# Fitting a helical minibinder to a putative nucleotidyltransferase

An aspartate on a β-strand, with other aspartates close by, gives this site on a putative nucleotidyltransferase from *Parvibacter caecicola* its acidic character.

Target sequence: MENRTSKNTLINPAAADLRIPLSLLESVVNAITVAVPTDSIYIFGSYARGEERPSSDVDIMVITEDDKERPLRYATKASTSISRLMFNAGFDYDLLTRPREDYLERQRRRTTVDYAIANEGVKIYG

Starting 65-residue minibinder: MSKLSPEEVKKRLEKLRKYYQKQKVKLLEKLEKAGGQMEAFKEFKKQARKLKKWKKKEAAKILNA

Predicted complex (target, then binder):
């Protein structure tokens, strides 16, 4: 029962709190996790704070399992995997990546975007 | 020369897309070098919005040429 309910869903329940179609987020998570070695995915910025406007971009942080490729290379792969999905759904977005160890270190410093993600981001995967 | 051929429009739009992609990569590289600082992220968002607006305007010029 529980196994069947969660078997084909990679997405965390918190994703339902966002004003983004849940089915879109499920597709985004599936595409990203196939494209890059993914530890976790956060939505942050205005959408995470509930302050988004119709013109707001969806801010996406992908925490990668490793640093075998530069963050820019992983970000390109992840963004390519979702660009059509987001365009068809009518959402502009910005996607960043960060190796897990870098994220864990940077989130301790109050001046970083990583700190903001740790404190107000919505973890949709991982 | 009031109208561009469909082939020339396609060529110019592709050149615009390549230029846009190259500029976006430069913005991401600046952000990466800044070590995740929130102020650098805010500047990235500002510049990315300007670049997106610029690209949309240039595409409209090509389509209406």

All structures and effects on binding described here are computed rather than measured.

That aspartate is the target's Asp94. From binder helix 2, Lys45 forms salt bridges with it and with target Asp57 and Asp59, while binder Phe41 rests against target Phe44, Leu96 and Val113. Helix 1 runs past target Pro71 and Leu72, and the turn between the binder helices makes backbone hydrogen bonds to target Thr111 and Val113.

## Round 1: K45R

The helix 2 replacement K45R is predicted to weaken binding. Lysine pairs with target Asp57, Asp59 and Asp94, whereas arginine keeps only Asp59. The charge is unchanged, so the compact ammonium group probably fits among these carboxylates better than a broad, flat guanidinium.

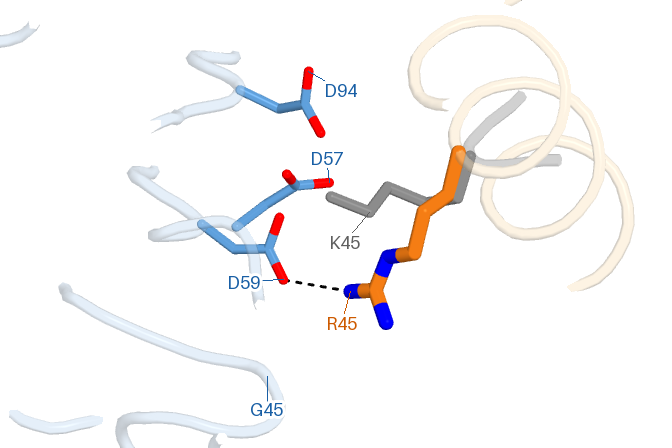
K45R beside target Asp57, Asp59 and Asp94, with the old side chain in gray, the new in orange and target residues in blue. Only one of the repeated predictions is pictured each time, with dashes for its possible hydrogen bonds; the description keeps to bonds found in a majority of the models.

## Round 2: E29D/E32D

Shortening two helix 1 acids with E29D/E32D is predicted to be tolerated, with no clear change, and the parent sequence stays as it is. Binder Asp29 retains the salt bridge to target Arg70, but binder Asp32 only grazes Arg70 and Pro71. A new bridge from binder Lys24 to target Asp94 may compensate.

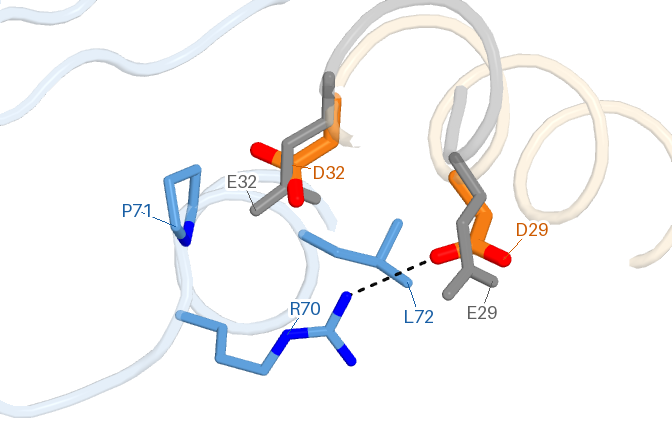
E29D/E32D near target Arg70, Pro71 and Leu72.

## Round 3: L28F/K45A

L28F/K45A brings a large predicted loss. In the parent sequence, Leu28 lies against target Leu72 and Lys45 holds the three aspartates. The variant cannot be placed reliably, so its contacts are unknown. Removing the charge is a plausible cause, though the added bulk could also contribute.

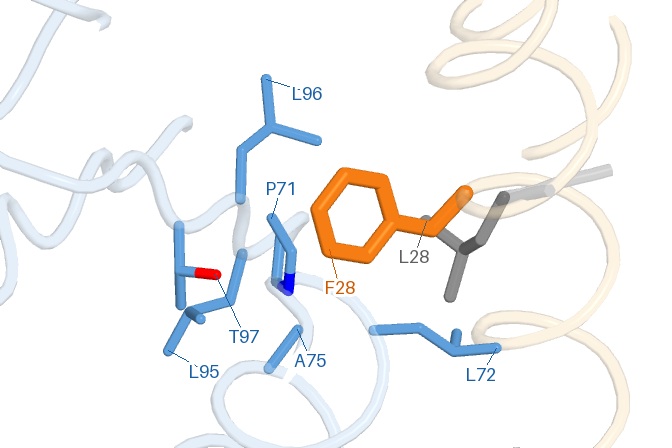
L28F with target Pro71, Leu72, Ala75 and Leu96.

## Round 4: R17F/K52R

R17F/K52R is predicted to strengthen binding, and both replacements enter the parent sequence. On helix 2, Lys52 bridges only to target Asp57, while arginine bridges Asp57 and Asp94 and leans on Asp92. Binder position 17 makes no persistent contact before or after. Arginine's wider reach is the likelier explanation, but the two effects are not separated.

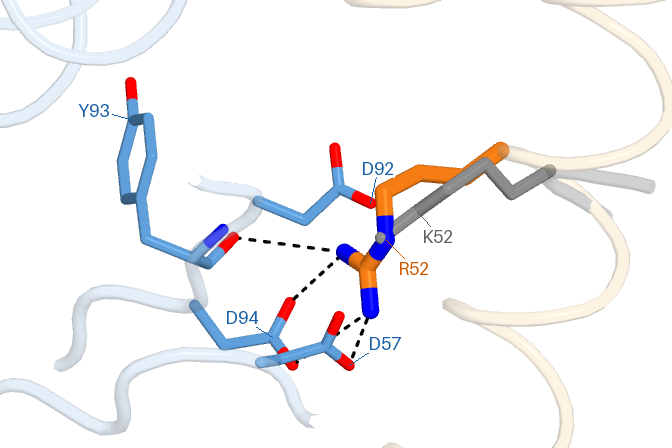
K52R among target Asp57, Asp92, Tyr93 and Asp94.

## Round 5: R52W

R52W is predicted to be damaging. Tryptophan still lies against target Asp92 but gives up the salt bridges to Asp57 and Asp94, which suggests that this acidic surface rewards charge more than bulk.

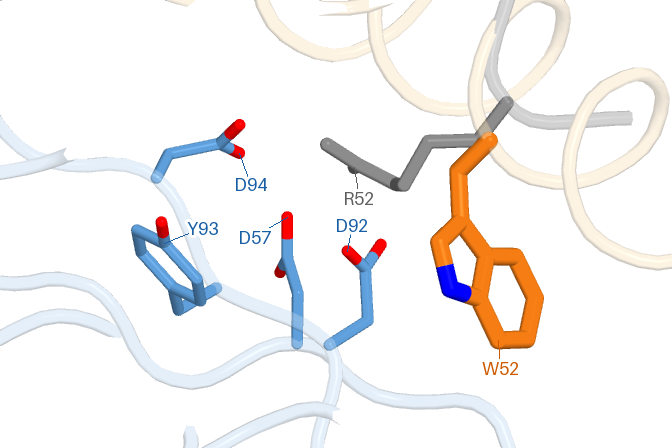
R52W beside target Asp57, Asp92 and Asp94.

## Round 6: V25I/K45Y

Together, V25I/K45Y is predicted to weaken binding greatly. Binder Tyr45 touches target Asp59 and Asp94 but cannot replace lysine's salt bridges. On helix 1, position 25 moves from target Leu72 to Thr76, and binder Gly36 loses its backbone bond to target Val113. New contacts with target Arg84 and Phe87 apparently cannot offset the disruption.

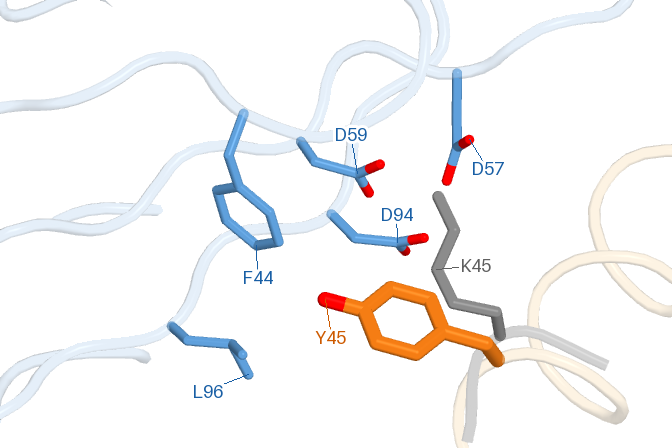
K45Y with target Phe44, Asp57, Asp59 and Asp94.

## Round 7: S5P/L63E

S5P/L63E leaves predicted binding essentially unchanged and is not carried forward. Neither position, one in the N-terminal loop and one at the end of helix 2, engages the target consistently before or after. Binder Glu32 loses its bridge to target Arg70 at no evident cost.

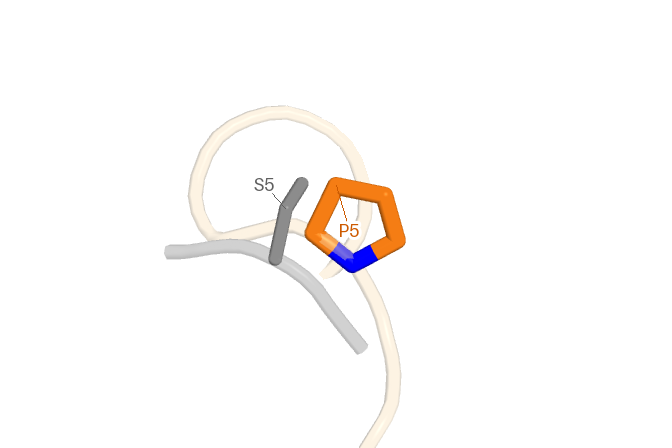
S5P, with no target residue close enough to draw.

## Round 8: F41N/A48V

The helix 2 pair F41N/A48V gives a predicted loss. Binder Phe41 spans target Phe44, Leu96 and Val113, whereas the small, polar asparagine reaches only Val113. Position 48 just brushes target Asp94 either way, so uncovering the hydrophobic patch is the more likely cause.

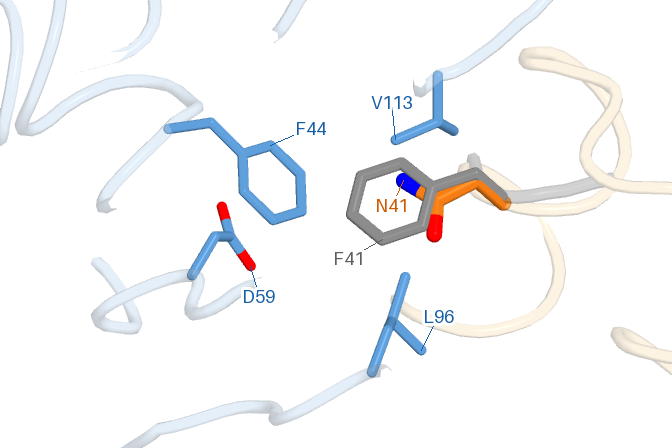
F41N with target Phe44, Leu96 and Val113.

## Round 9: L31V

L31V, on helix 1, is predicted to be advantageous and joins the parent sequence. Leucine touches target Leu96, while valine has no lasting contact, so the local picture does not explain the gain. Farther along the helix, binder Leu13 and Phe17 now meet target Phe87, and binder Glu14 pairs with target Arg84. Some contacts lapse, including binder Leu28 with target Leu72. The shorter side chain may let the helix settle differently.

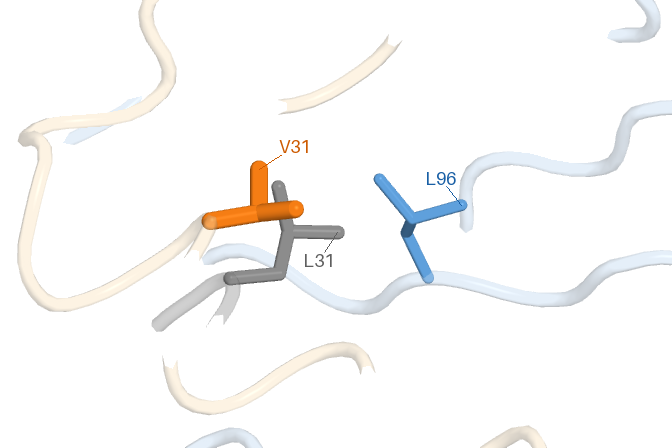
L31V near target Leu96.

## Round 10: K24Y/L28Q

Predicted binding weakens with K24Y/L28Q, both on helix 1. Lys24's salt bridges to target Asp92 and Asp94 give way to tyrosine hydrogen bonds with Asp94 and the Leu95 backbone. Binder Gln28 also bonds to that backbone and touches target Leu72 in place of Leu96. The contacts with target Arg84 and Phe87 disappear, a cost the new bonds seem unable to cover.

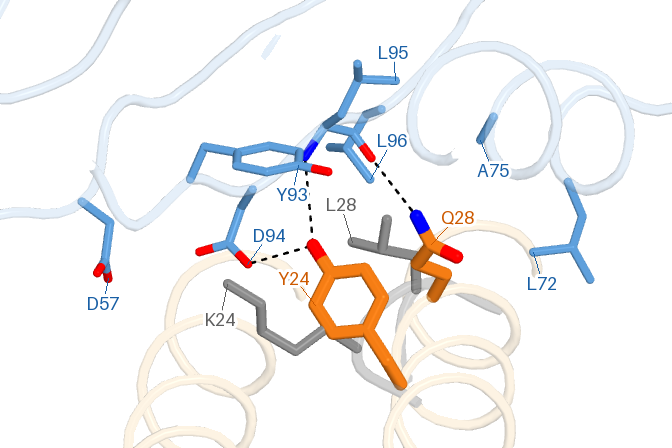
K24Y/L28Q with target Leu72, Asp94, Leu95 and Leu96.

## Round 11: Q21M

Q21M, in the middle of helix 1, is predicted to be damaging. Glutamine hydrogen-bonds to target Asp92 and the Tyr93 backbone, whereas methionine merely skims target Ser79. Binder Leu13 and Glu14 also lose contacts, suggesting that the amide helps hold the helix in register.

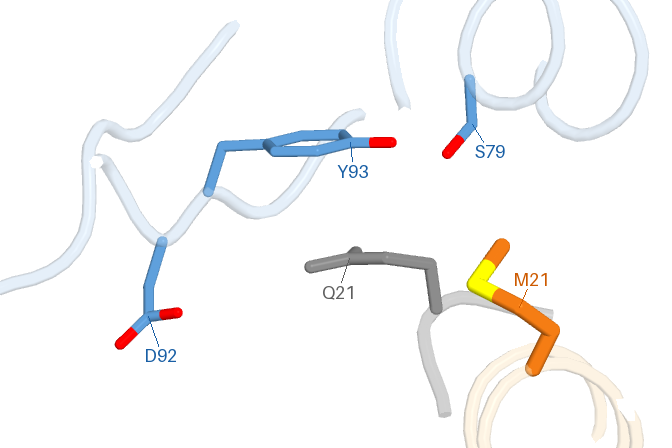
Q21M near target Ser79, Asp92 and Tyr93.

## Round 12: Q21M/L28Q

For Q21M/L28Q the predicted loss is large. Methionine again forfeits the bonds to target Asp92 and Tyr93, while binder Gln28 stays against target Leu96 and bonds to the Leu95 backbone. The pair fares worse than Q21M alone, implying that glutamine at 28 carries its own cost.

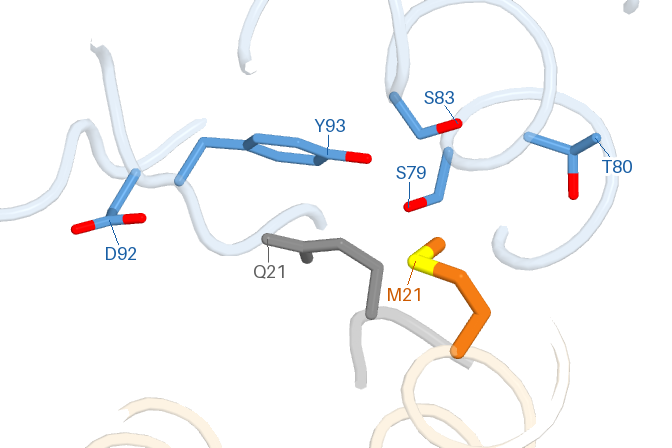
Q21M with target Ser79, Ser83, Asp92 and Tyr93.

## Round 13: Q21M/V25A

Q21M/V25A is predicted to weaken binding. Binder Met21 settles against target Ser79 without glutamine's hydrogen bonds. Binder Val25 covers target Leu72 and Ala75, but alanine hardly reaches Leu72. Since Q21M alone gives a comparable result, alanine's share is unclear.

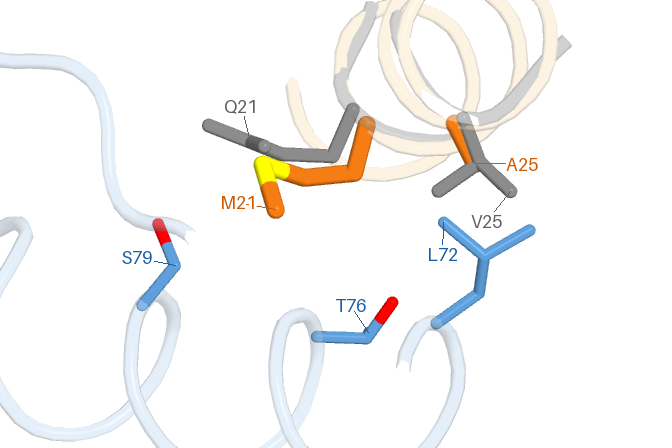
Q21M/V25A near target Leu72, Thr76 and Ser79, with the old binder laid onto the new pose.

## Round 14: F44M

F44M, on binder helix 2, is predicted to be severely damaging. Both side chains lie against target Asp94, so that contact does not explain the result. Binder Leu13 and Glu14 lose their links to target Phe87 and Arg84; perhaps the rigid ring supports the arrangement of the helices as flexible methionine cannot.

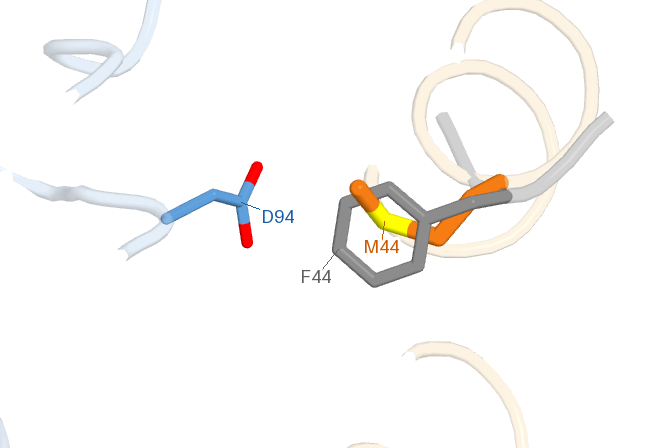
Binder replacement F44M beside target Asp94.

## Round 15: L28Q

On its own, L28Q produces a large predicted loss. Glutamine keeps leucine's contact with target Leu96 and adds a bond to the Leu95 backbone, while binder Leu13 leaves target Phe87. Burying an amide may cost more than that bond returns. The milder result in round 10 suggests that the penalty depends on its neighbors.

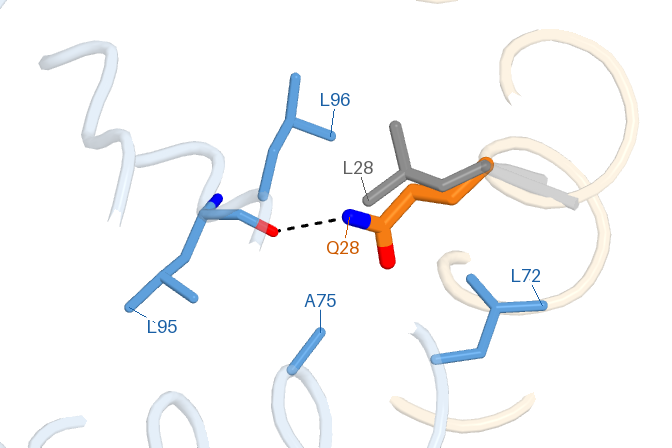
L28Q among target Leu72, Ala75, Leu95 and Leu96.

## Round 16: K45Y

K45Y alone is predicted to weaken binding sharply. A hydrogen bond to target Asp59 replaces the salt bridges to Asp57, Asp59 and Asp94. Taken with the arginine result, this argues that the cluster needs both lysine's charge and its shape.

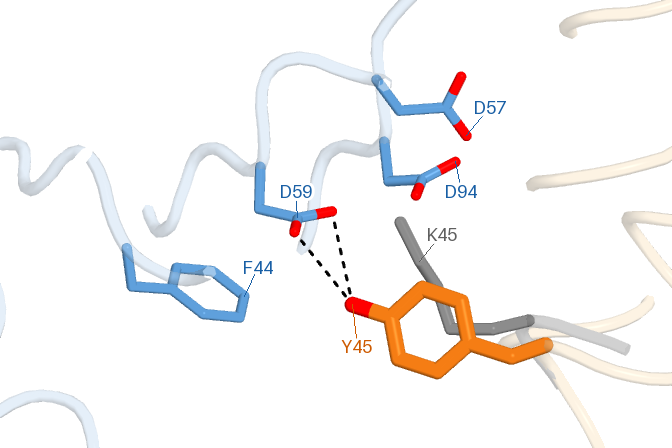
K45Y near target Asp57, Asp59 and Asp94.

## Round 17: L13V/E14A

Trimming two helix 1 side chains with L13V/E14A gives a predicted loss. Binder Leu13 and Glu14 both touch target Phe87, and the glutamate pairs with target Arg84. Neither smaller residue keeps a stable contact, which supports a role for this patch without showing which position matters more.

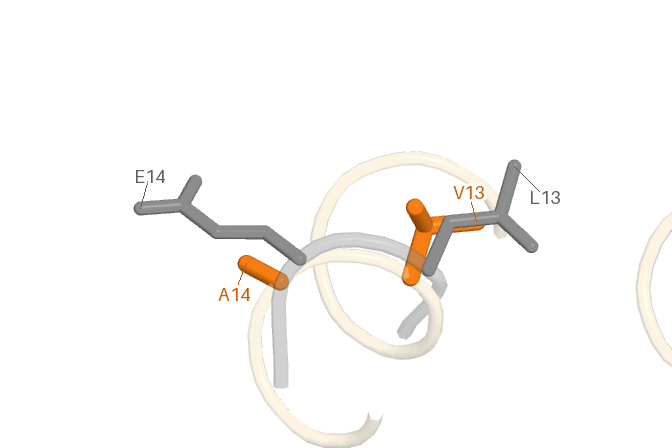
L13V/E14A, with the old binder laid onto the new pose and no target residue close enough to draw.

## Round 18: Q21M/Q37S

Q21M/Q37S is predicted to be strongly damaging. Binder Met21 loses the bonds to target Asp92 and Tyr93 and finds no regular partner. In the binder loop, Gln37 hydrogen-bonds to target Thr111, whereas serine only brushes that region. Losing a second polar anchor probably explains why this falls below Q21M alone.

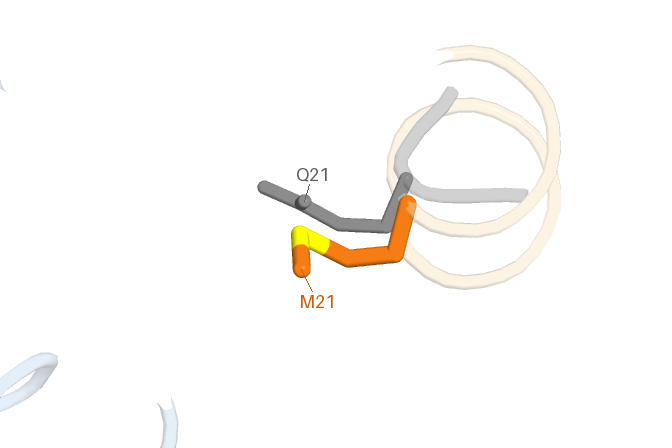
Q21M, with the old binder superposed on the new pose and no target residue near enough to show.

## The resulting design

The best design is the round 9 parent sequence, R17F/L31V/K52R, a large predicted gain over the start with a confidently modelled interface.

Final sequence: MSKLSPEEVKKRLEKLFKYYQKQKVKLLEKVEKAGGQMEAFKEFKKQARKLRKWKKKEAAKILNA

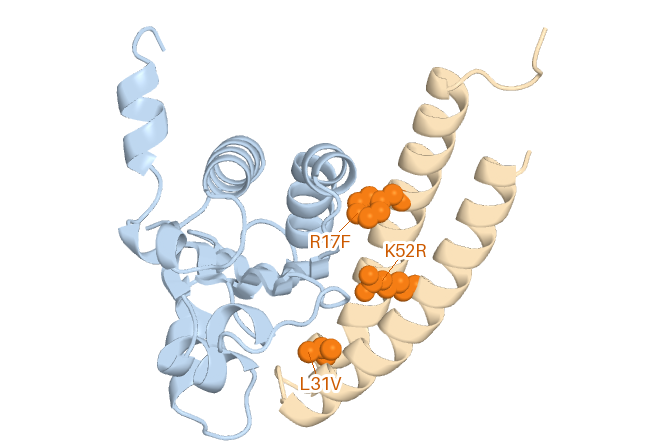
The final complex, with the target in pale blue, the binder in pale orange and the R17F/L31V/K52R side chains as orange spheres.

## What this target wants from a binder

The predictions favor positive charge facing the target's aspartates. Binder position 45 prefers lysine, which reaches target Asp57, Asp59 and Asp94 at once. Binder Lys24 bridges target Asp92 and Asp94, and in the final model binder Arg52 pairs with Asp92 and bonds to the target's Ser55 backbone.

Around those charges, they favor well-fitted nonpolar side chains on the binder: Phe41 and Leu28 against target Leu96, phenylalanine at 44, and the smaller valine at 31. Binder Leu13, Glu14 and Phe17 extend the interface to target Arg84 and Phe87. Binder Gln21, and probably Gln37, supply useful polar anchors, alongside backbone bonds from the binder's turn.

The predictions argue against arginine or tyrosine at binder position 45, neutral bulk at 52, methionine at 21 or 44, glutamine at 28, trimming 13 and 14 together, and probably a small polar residue at 41. An added hydrogen bond is no assurance of a predicted gain when it displaces a salt bridge or a well-placed hydrophobic side chain.